Mutations in a minibinder against a PadR family regulator

The target was a bacterial transcription regulator, a PadR N-terminal domain-containing protein.

Target sequence: MPQYSLGEFEELVLLMVAAQHDEAYGVSILEGLEAELGKGLNISAIHVALKRMEDKGFVKSRFGGITEDRGGRRKKYYIVTALGKKILDAQYEVRNSIYKRIPKISFG

Starting binder sequence: HIPRRVVARARERAQEAIGGPVTEEEAEGAFELMADAAEDYDLLEETLEAIEREDFSAEQGEEVVDANSDEDIRQFMGYVRRQ

Backbone model:
């Protein structure tokens, strides 16, 4: 197995960055994950995860904004790299292959 | 270049948050994360733009440090120390 494994939280963050393609930034990722998980999260945890993944080459960042105005639309956006997507796919395939083996019975 | 006063403020805050000594290098690393986190809340937009250009005053850098909670700073220090 490659050395690049994702912890559960990092995987969730990376998934949200991918799902929010070209529009992902810290607060948007935070709010998206809070909605999915039904609980509050910490923005600092999001940024630590993003930094770790950027160091590993799973995401890259850019400053973005479509406004010609200087205003308060300046944000640091994150984009999943090809390597990041490959890691997501690999981890999904492992989980999905095992999940498909669950018998269709009632668990008690 | 992060002004020495800003590094000192970040270092002091980090030492208070974790209850132990913090090096200047660690404080500098934490400051970078503090600035990133501040951007996401649209706080200090002009200050953060100046920081990106590396053209900011000590007061502007201190505003960034002060915008972060002790809990946030502890998270950043956890990352910095694992590097």
């Amino acid at each position: 197995m490659p050395q690049y494994s994702l912890g559960e939280f990092e995987e969730l963050v990376l998934l949200m960055v991918a799902a929010q393609h070209d529009e992902a930034y810290g607060v948007s990722i935070l709010e998206g994950l809070e909605a999915e998980l039904g609980k509050g999260l910490n923005i600092s945890a999001i940024h630590v995860a993003l930094k770790r993944m950027e160091d590993k080459g799973f995401v890259k960042s850019r400053f973005g904004g479509i406004t010609e105005d200087r205003g308060g639309r300046r944000k640091k956006y994150y984009i999943v790299t090809a390597l990041g997507k490959k890691i997501l796919d690999a981890q999904y395939e492992v989980r999905n292959s095992i999940y498909k083996r669950i018998p269709k019975i009632s668990f008690g | 270049h992060i002004p020495r006063r800003v590094v000192a403020r970040a270092r002091e805050r980090a030492q208070e948050a974790i209850g132990g000594p913090v090096t200047e290098e660690e404080a500098e690393g934490a400051f970078e994360l503090m600035a990133d986190a501040a951007e996401d809340y649209d706080l200090l937009e002009e200050t953060l733009e100046a920081i990106e250009r590396e053209d900011f005053s000590a007061e502007q850098g201190e505003e960034v440090v002060d915008a972060n909670s002790d809990e946030d700073i502890r998270q950043f220090m956890g990352y910095v120390r694992r590097q």

All structures and binding effects described here were inferred by computation rather than measured.

The first mutant had proline in place of Asp36, lysine in place of Tyr41 and leucine in place of Glu62. Of the old residues only Asp36 reached the target, grazing its His47. Once these mutations were made, the predicted interaction was undermined. No reliable binding pose emerged, perhaps because proline disturbed helix 2, and the starting design remained the running best.

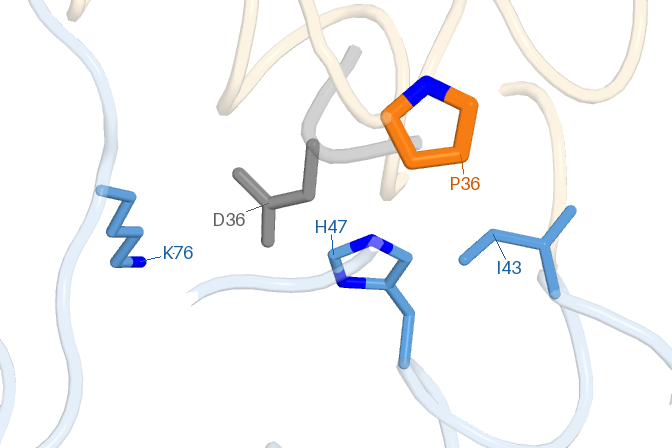
Proline in place of binder Asp36 near target Ile43, His47 and Lys76, with the old side chain gray, the new one orange and target residues blue. Dashes in these pictures mark polar contacts in a single prediction; the text follows the consensus of the predictions, so the two can differ.

Next came valine in place of Leu43, in a loop, and asparagine in place of Gln75, in helix 5. Neither old residue had steadily touched the target. Predicted affinity turned out far higher, and this mutant became the running best. Asn75 hydrogen-bonded to target Ser44, and the binder shifted, bringing its Ala37, Glu39 and Asp40 against target His47, Arg73 and Ile43, respectively. Asp40 gave up a hydrogen bond to the backbone of target Gly26. The shorter amide may have suited the serine hydroxyl better, although the valine could also have contributed.

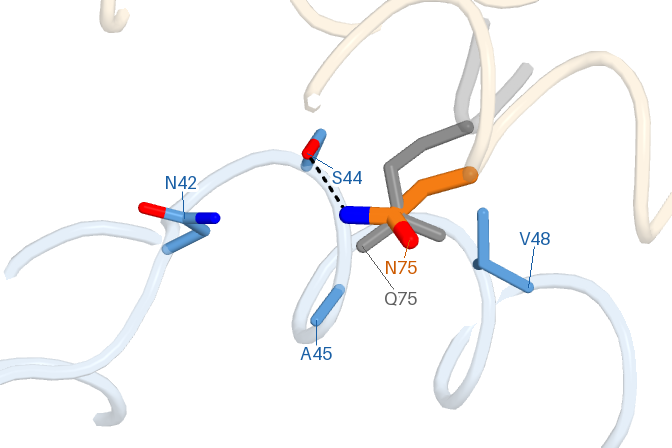
Asparagine in place of binder Gln75, with target Asn42, Ser44, Ala45 and Val48.

On that background, methionine went in place of Tyr41, which had rested on target Ile43, and serine in place of Arg82, which had sat near the similarly charged target Arg52. This binder was expected to bind far less avidly than the running best. Neither new residue held a contact, and the shifted binder lost the salt bridge from Glu39 to target Arg73. The loop may have needed an aromatic ring at position 41.

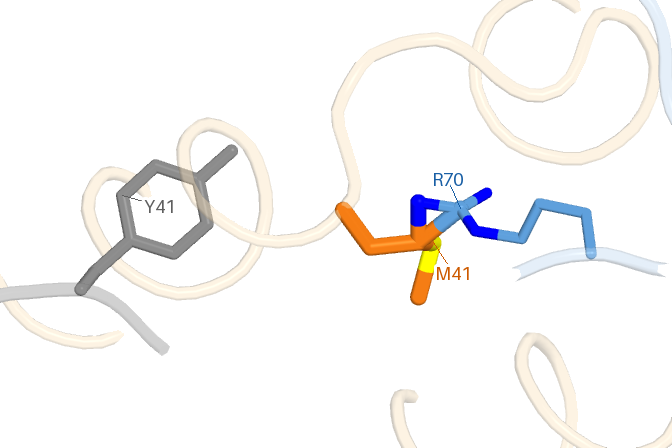
Methionine in place of binder Tyr41 near target Arg70, with the old binder superposed on the new pose.

Another mutant carried leucine in place of Glu45, aspartate in place of Glu52 and alanine in place of Tyr79. Both helix 3 glutamates had met target Arg73, while Tyr79 had lain across target Val48, Lys51 and Arg52 and hydrogen-bonded to Asp55. With these mutations, the modelled interaction was severely undermined. The binder sat differently, with all three positions disengaged, plausibly because charge pairing and a broad aromatic contact were lost together.

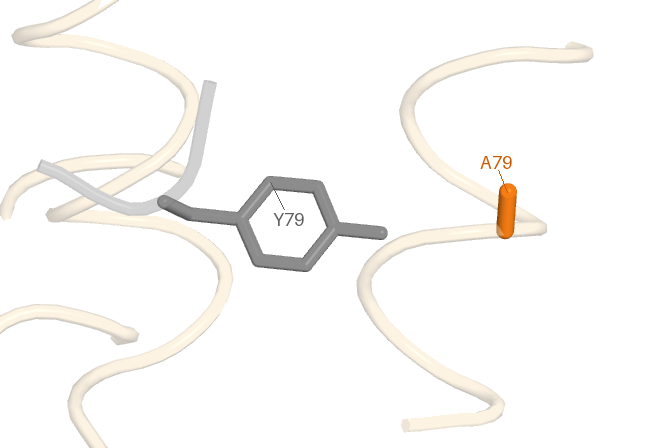
Alanine in place of binder Tyr79, with the old binder superposed on the new pose.

Aspartate in place of Glu45 was then paired with histidine in place of Arg82, changing the neighbours of target Arg73 and Arg52. Computed affinity turned out far lower. The binder adopted another pose, in which neither new residue engaged the target. Aspartate kept the charge but may have lacked the reach.

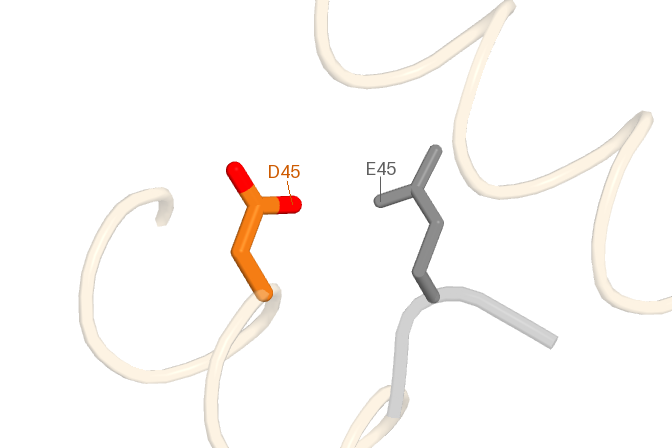
Aspartate in place of binder Glu45, with the old binder superposed on the new pose.

Threonine in place of Tyr41 and tyrosine in place of Arg82 altered the residues facing target Ile43 and Arg52. This mutant was predicted to bind much less avidly than the running best. It could not be placed with confidence, though a small polar threonine seemed a poor substitute for a ring against isoleucine.

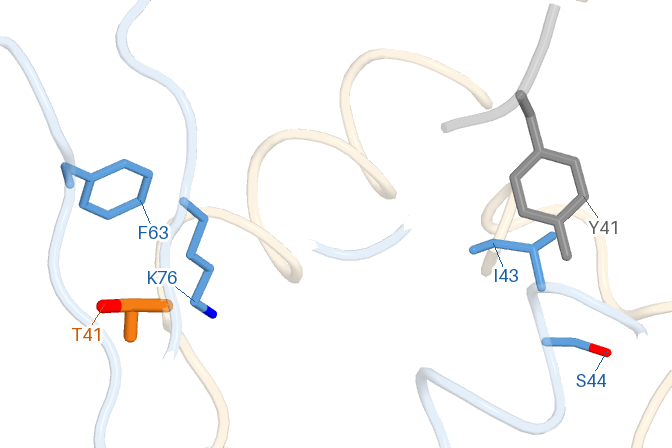
Threonine in place of binder Tyr41, overlaid on the earlier pose, with target Ile43, Ser44, Phe63 and Lys76.

The next mutant had alanine in place of Asp36, aspartate in place of Glu45 and methionine in place of Phe76. Asp36 had no stable partner, Glu45 had touched target Arg73, and Phe76 had covered target Ser44 and Val48. Once these were changed, the predicted interaction was greatly weakened. No dependable pose was found; the shorter acid and the missing ring were both plausible causes.

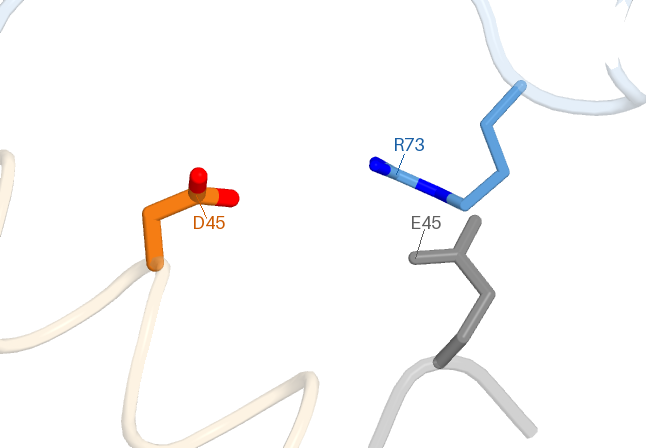
Aspartate in place of binder Glu45, overlaid on the earlier pose, with target Arg73.

Leucine in place of Ala37 came with methionine in place of Leu48. The old residues had touched target His47 and Arg73, respectively. Predicted affinity came out lower. Leu37 spread over target Ile43, Ser44 and His47, while Met48 made no lasting contact. The binder's loop found new partners, but Asp40 and Tyr41 left target Ile43 and Glu39 lost its salt bridge, suggesting that the larger residue at 37 crowded the loop aside.

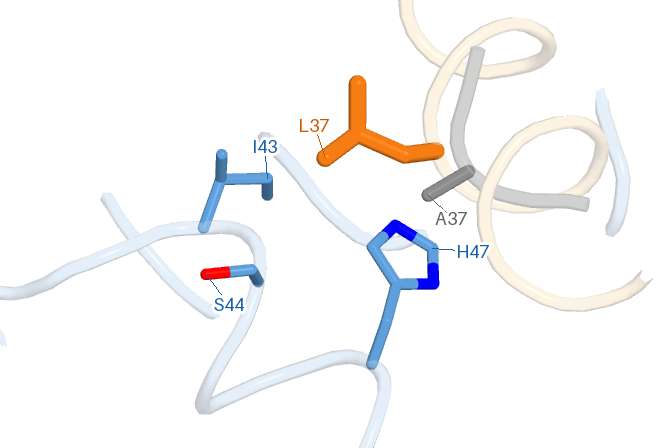
Leucine in place of binder Ala37, with target Ile43, Ser44 and His47.

Tyrosine in place of Ala37, alanine in place of Glu52 and glutamine in place of Asn75 changed the partners of target His47, Arg73 and Ser44. The resulting binder was expected to bind far less avidly than the running best. In a different pose, Tyr37 lay against target Phe63, Arg74, Lys75 and Lys76, while Ala52 and Gln75 were disengaged. The new contacts apparently did not repay the loss of a salt bridge and a hydrogen bond.

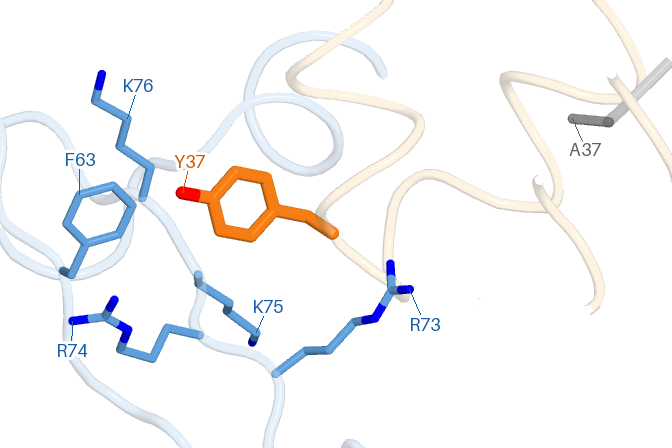
Tyrosine in place of binder Ala37 near target Phe63 and Arg73 through Lys76, with the old binder superposed on the new pose.

Leucine in place of Ala37 returned, now with methionine in place of Glu39 and asparagine in place of Asp72. The originals had contacted target His47, Arg73 and Ser44, in that order. With these mutations made, the computed interaction was undermined. Asn72 kept the hydrogen bond to target Ser44, but Met39 traded the salt bridge for contact with target Phe63 and Lys76. Again Leu37 reached target Ile43 as Asp40 left it, consistent with crowding.

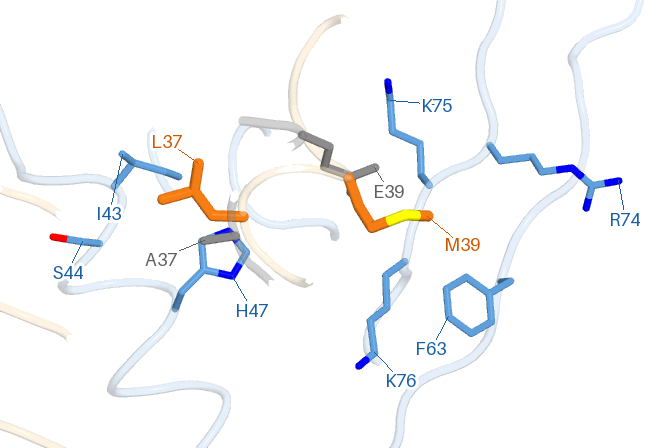
Methionine in place of binder Glu39 and leucine in place of Ala37, with target residues including Ile43, His47, Phe63 and Lys76.

Then came lysine in place of Tyr41, aspartate in place of Glu45 and tyrosine in place of Phe56. Tyr41 had touched target Ile43 and Glu45 target Arg73, while Phe56 had no steady partner. Modelled affinity turned out far lower. There was no trustworthy pose to explain this, though the first two mutations had each appeared in other unfavorable mutants.

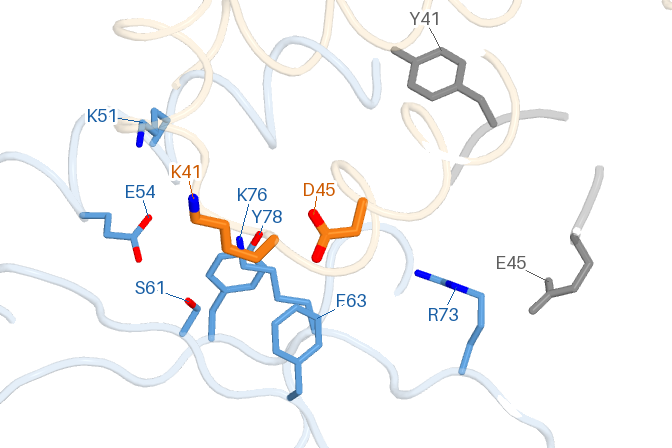
Lysine in place of binder Tyr41 and aspartate in place of Glu45, overlaid on the earlier pose, with target residues including Lys51, Phe63, Arg73 and Lys76.

Another combination put aspartate in place of Leu33, proline in place of Asp40 and arginine in place of Tyr79. Leu33 had leaned on target Lys51, Asp40 had hydrogen-bonded to target His47 beside Gly26, Val27 and Ile43, and Tyr79 had spanned the target helix from Val48 to Asp55. This binder was predicted to bind far less avidly than the running best. It settled differently, with Asp33 on target His47, Pro40 on target Val27 and Arg79 disengaged. Proline could not replace the hydrogen bond, and arginine was probably unwelcome beside target Lys51 and Arg52.

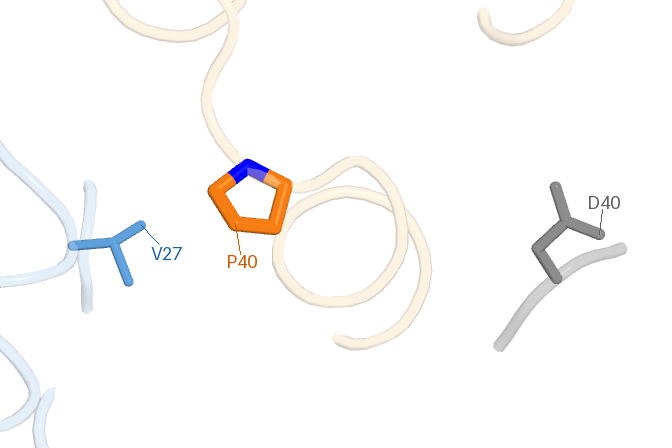
Proline in place of binder Asp40 near target Val27, with the old binder superposed on the new pose.

The following mutant had phenylalanine in place of Tyr41, threonine in place of Ser57 and serine in place of Arg82. Tyr41 had rested on target Ile43, Ser57 had no stable contact, and Arg82 had faced target Arg52. Once these mutations were made, the predicted interaction was strengthened, and all three were carried forward in the new running best. Phe41 kept the contact with target Ile43, while Ser82 and the backbone of Gly78 hydrogen-bonded to target Arg52. Relief of charge repulsion probably helped. Ser82 had not sufficed alongside Met41, however, so any benefit may have depended on keeping the ring.

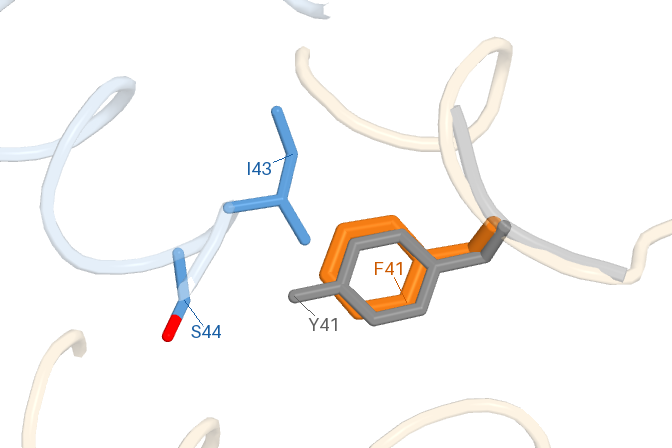
Phenylalanine in place of binder Tyr41, with target Ile43 and Ser44.

To this design were added asparagine in place of Asp40, histidine in place of Leu48 and tryptophan in place of Phe76. Asp40 had contacted target Val27, Ile43 and His47, Leu48 target Arg73, and Phe76 target Ser44 and Val48. Predicted affinity turned out far lower. His48 and Trp76 retained those partners, and Trp76 also reached target His47, but Asn40 kept only target Ile43. Losing the hydrogen bond from position 40 and the Glu39 salt bridge may have outweighed new polar contacts elsewhere.

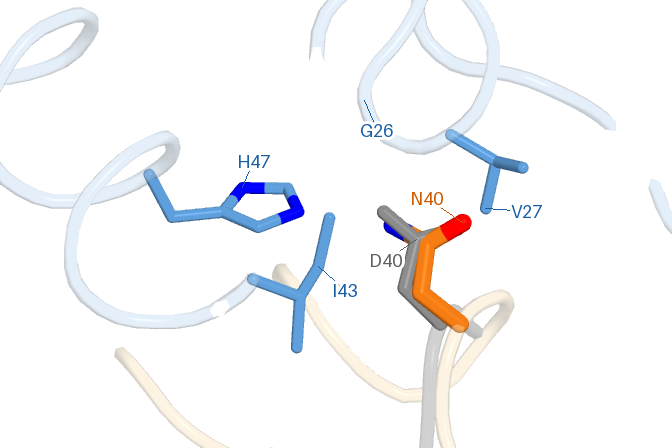
Asparagine in place of binder Asp40, with target Gly26, Val27, Ile43 and His47.

Aspartate in place of Ser69, a loop residue with no steady partner, accompanied alanine in place of Gly78, whose backbone had bonded to target Arg52. This mutant was expected to bind much less avidly than the running best. The pose changed and neither new residue held the target. Even a methyl group may have obstructed the close approach of helix 5, though its effect was not isolated.

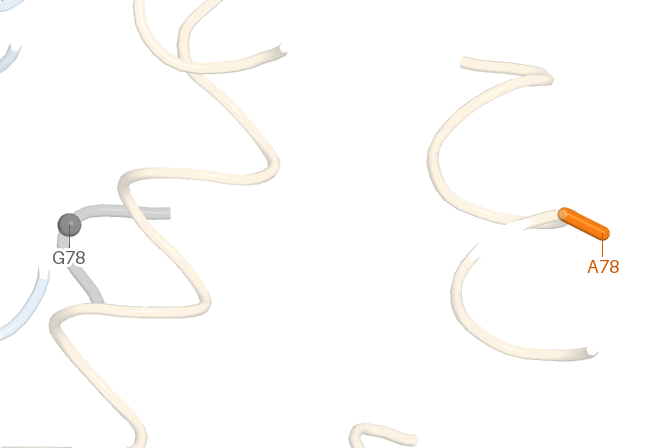
Alanine in place of binder Gly78, with the old binder superposed on the new pose.

Next were tyrosine in place of Phe41, glutamate in place of Asp72 and leucine in place of Tyr79. Phe41 had touched target Ile43, Asp72 had hydrogen-bonded to target Asn42 and Ser44, and Tyr79 to target Asp55. After these mutations, the modelled interaction was badly undermined. In a shifted pose, Tyr41 still met target Ile43, Glu72 target Ser44, and Leu79 target Val48, Lys51 and Arg52. The hydrogen bonds from binder positions 72, 78 and 79 were gone, suggesting that packing alone was insufficient.

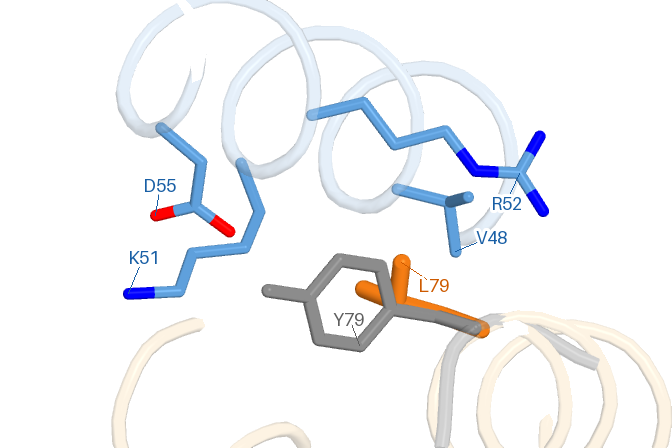
Leucine in place of binder Tyr79, with target Val48, Lys51, Arg52 and Asp55.

Leucine in place of Asp72 and methionine in place of Phe76 altered two helix 5 residues that together had covered target Asn42, Ser44 and Val48. Computed affinity came out far lower. No credible pose remained, possibly because leucine's side chain could not hydrogen-bond and flexible methionine lacked the ring's flat face.

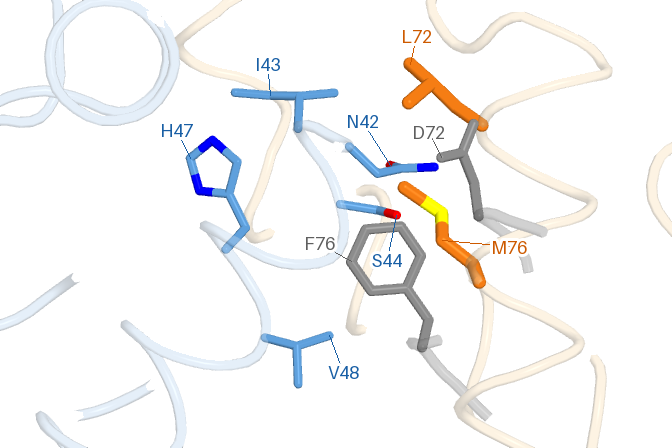
Leucine in place of binder Asp72 and methionine in place of Phe76, with target Asn42, Ile43, Ser44, His47 and Val48.

The best design overall differed from the start by Phe41, Val43, Thr57, Asn75 and Ser82, and was predicted to bind far better, with a confidently modelled interface.

Final binder sequence: HIPRRVVARARERAQEAIGGPVTEEEAEGAFELMADAAEDFDVLEETLEAIEREDFTAEQGEEVVDANSDEDIRNFMGYVRSQ

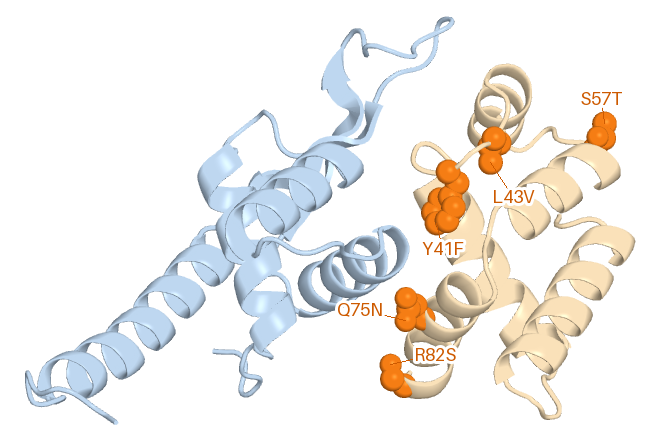
The whole final complex, with the target pale blue, the binder pale orange and side chains that differ from the start as orange spheres.

Because mutations always came in groups, the preferences at single positions remained inferences. Along binder helix 5, the predictions favored short hydrogen-bonding residues, Asp72 and Asn75, at target Ser44, with Phe76 over target Val48 and Tyr79 offering both a ring and a hydroxyl that reached target Asp55. Beside target Arg52 they favored the small, uncharged Gly78 and Ser82. In helix 2 and the following loop, they favored Leu33 against target Lys51, a small Ala37 and a hydrogen-bonding Asp40 at target His47, and an aromatic residue at 41 on target Ile43. Target Arg73 was best served by the binder's long acidic Glu39, Glu45 and Glu49, together with Leu48. The predictions weighed against designs that added bulk at binder positions 37 or 78, shortened Glu45, neutralized the acids at 39, 40 or 72, or removed the rings at 41, 76 or 79.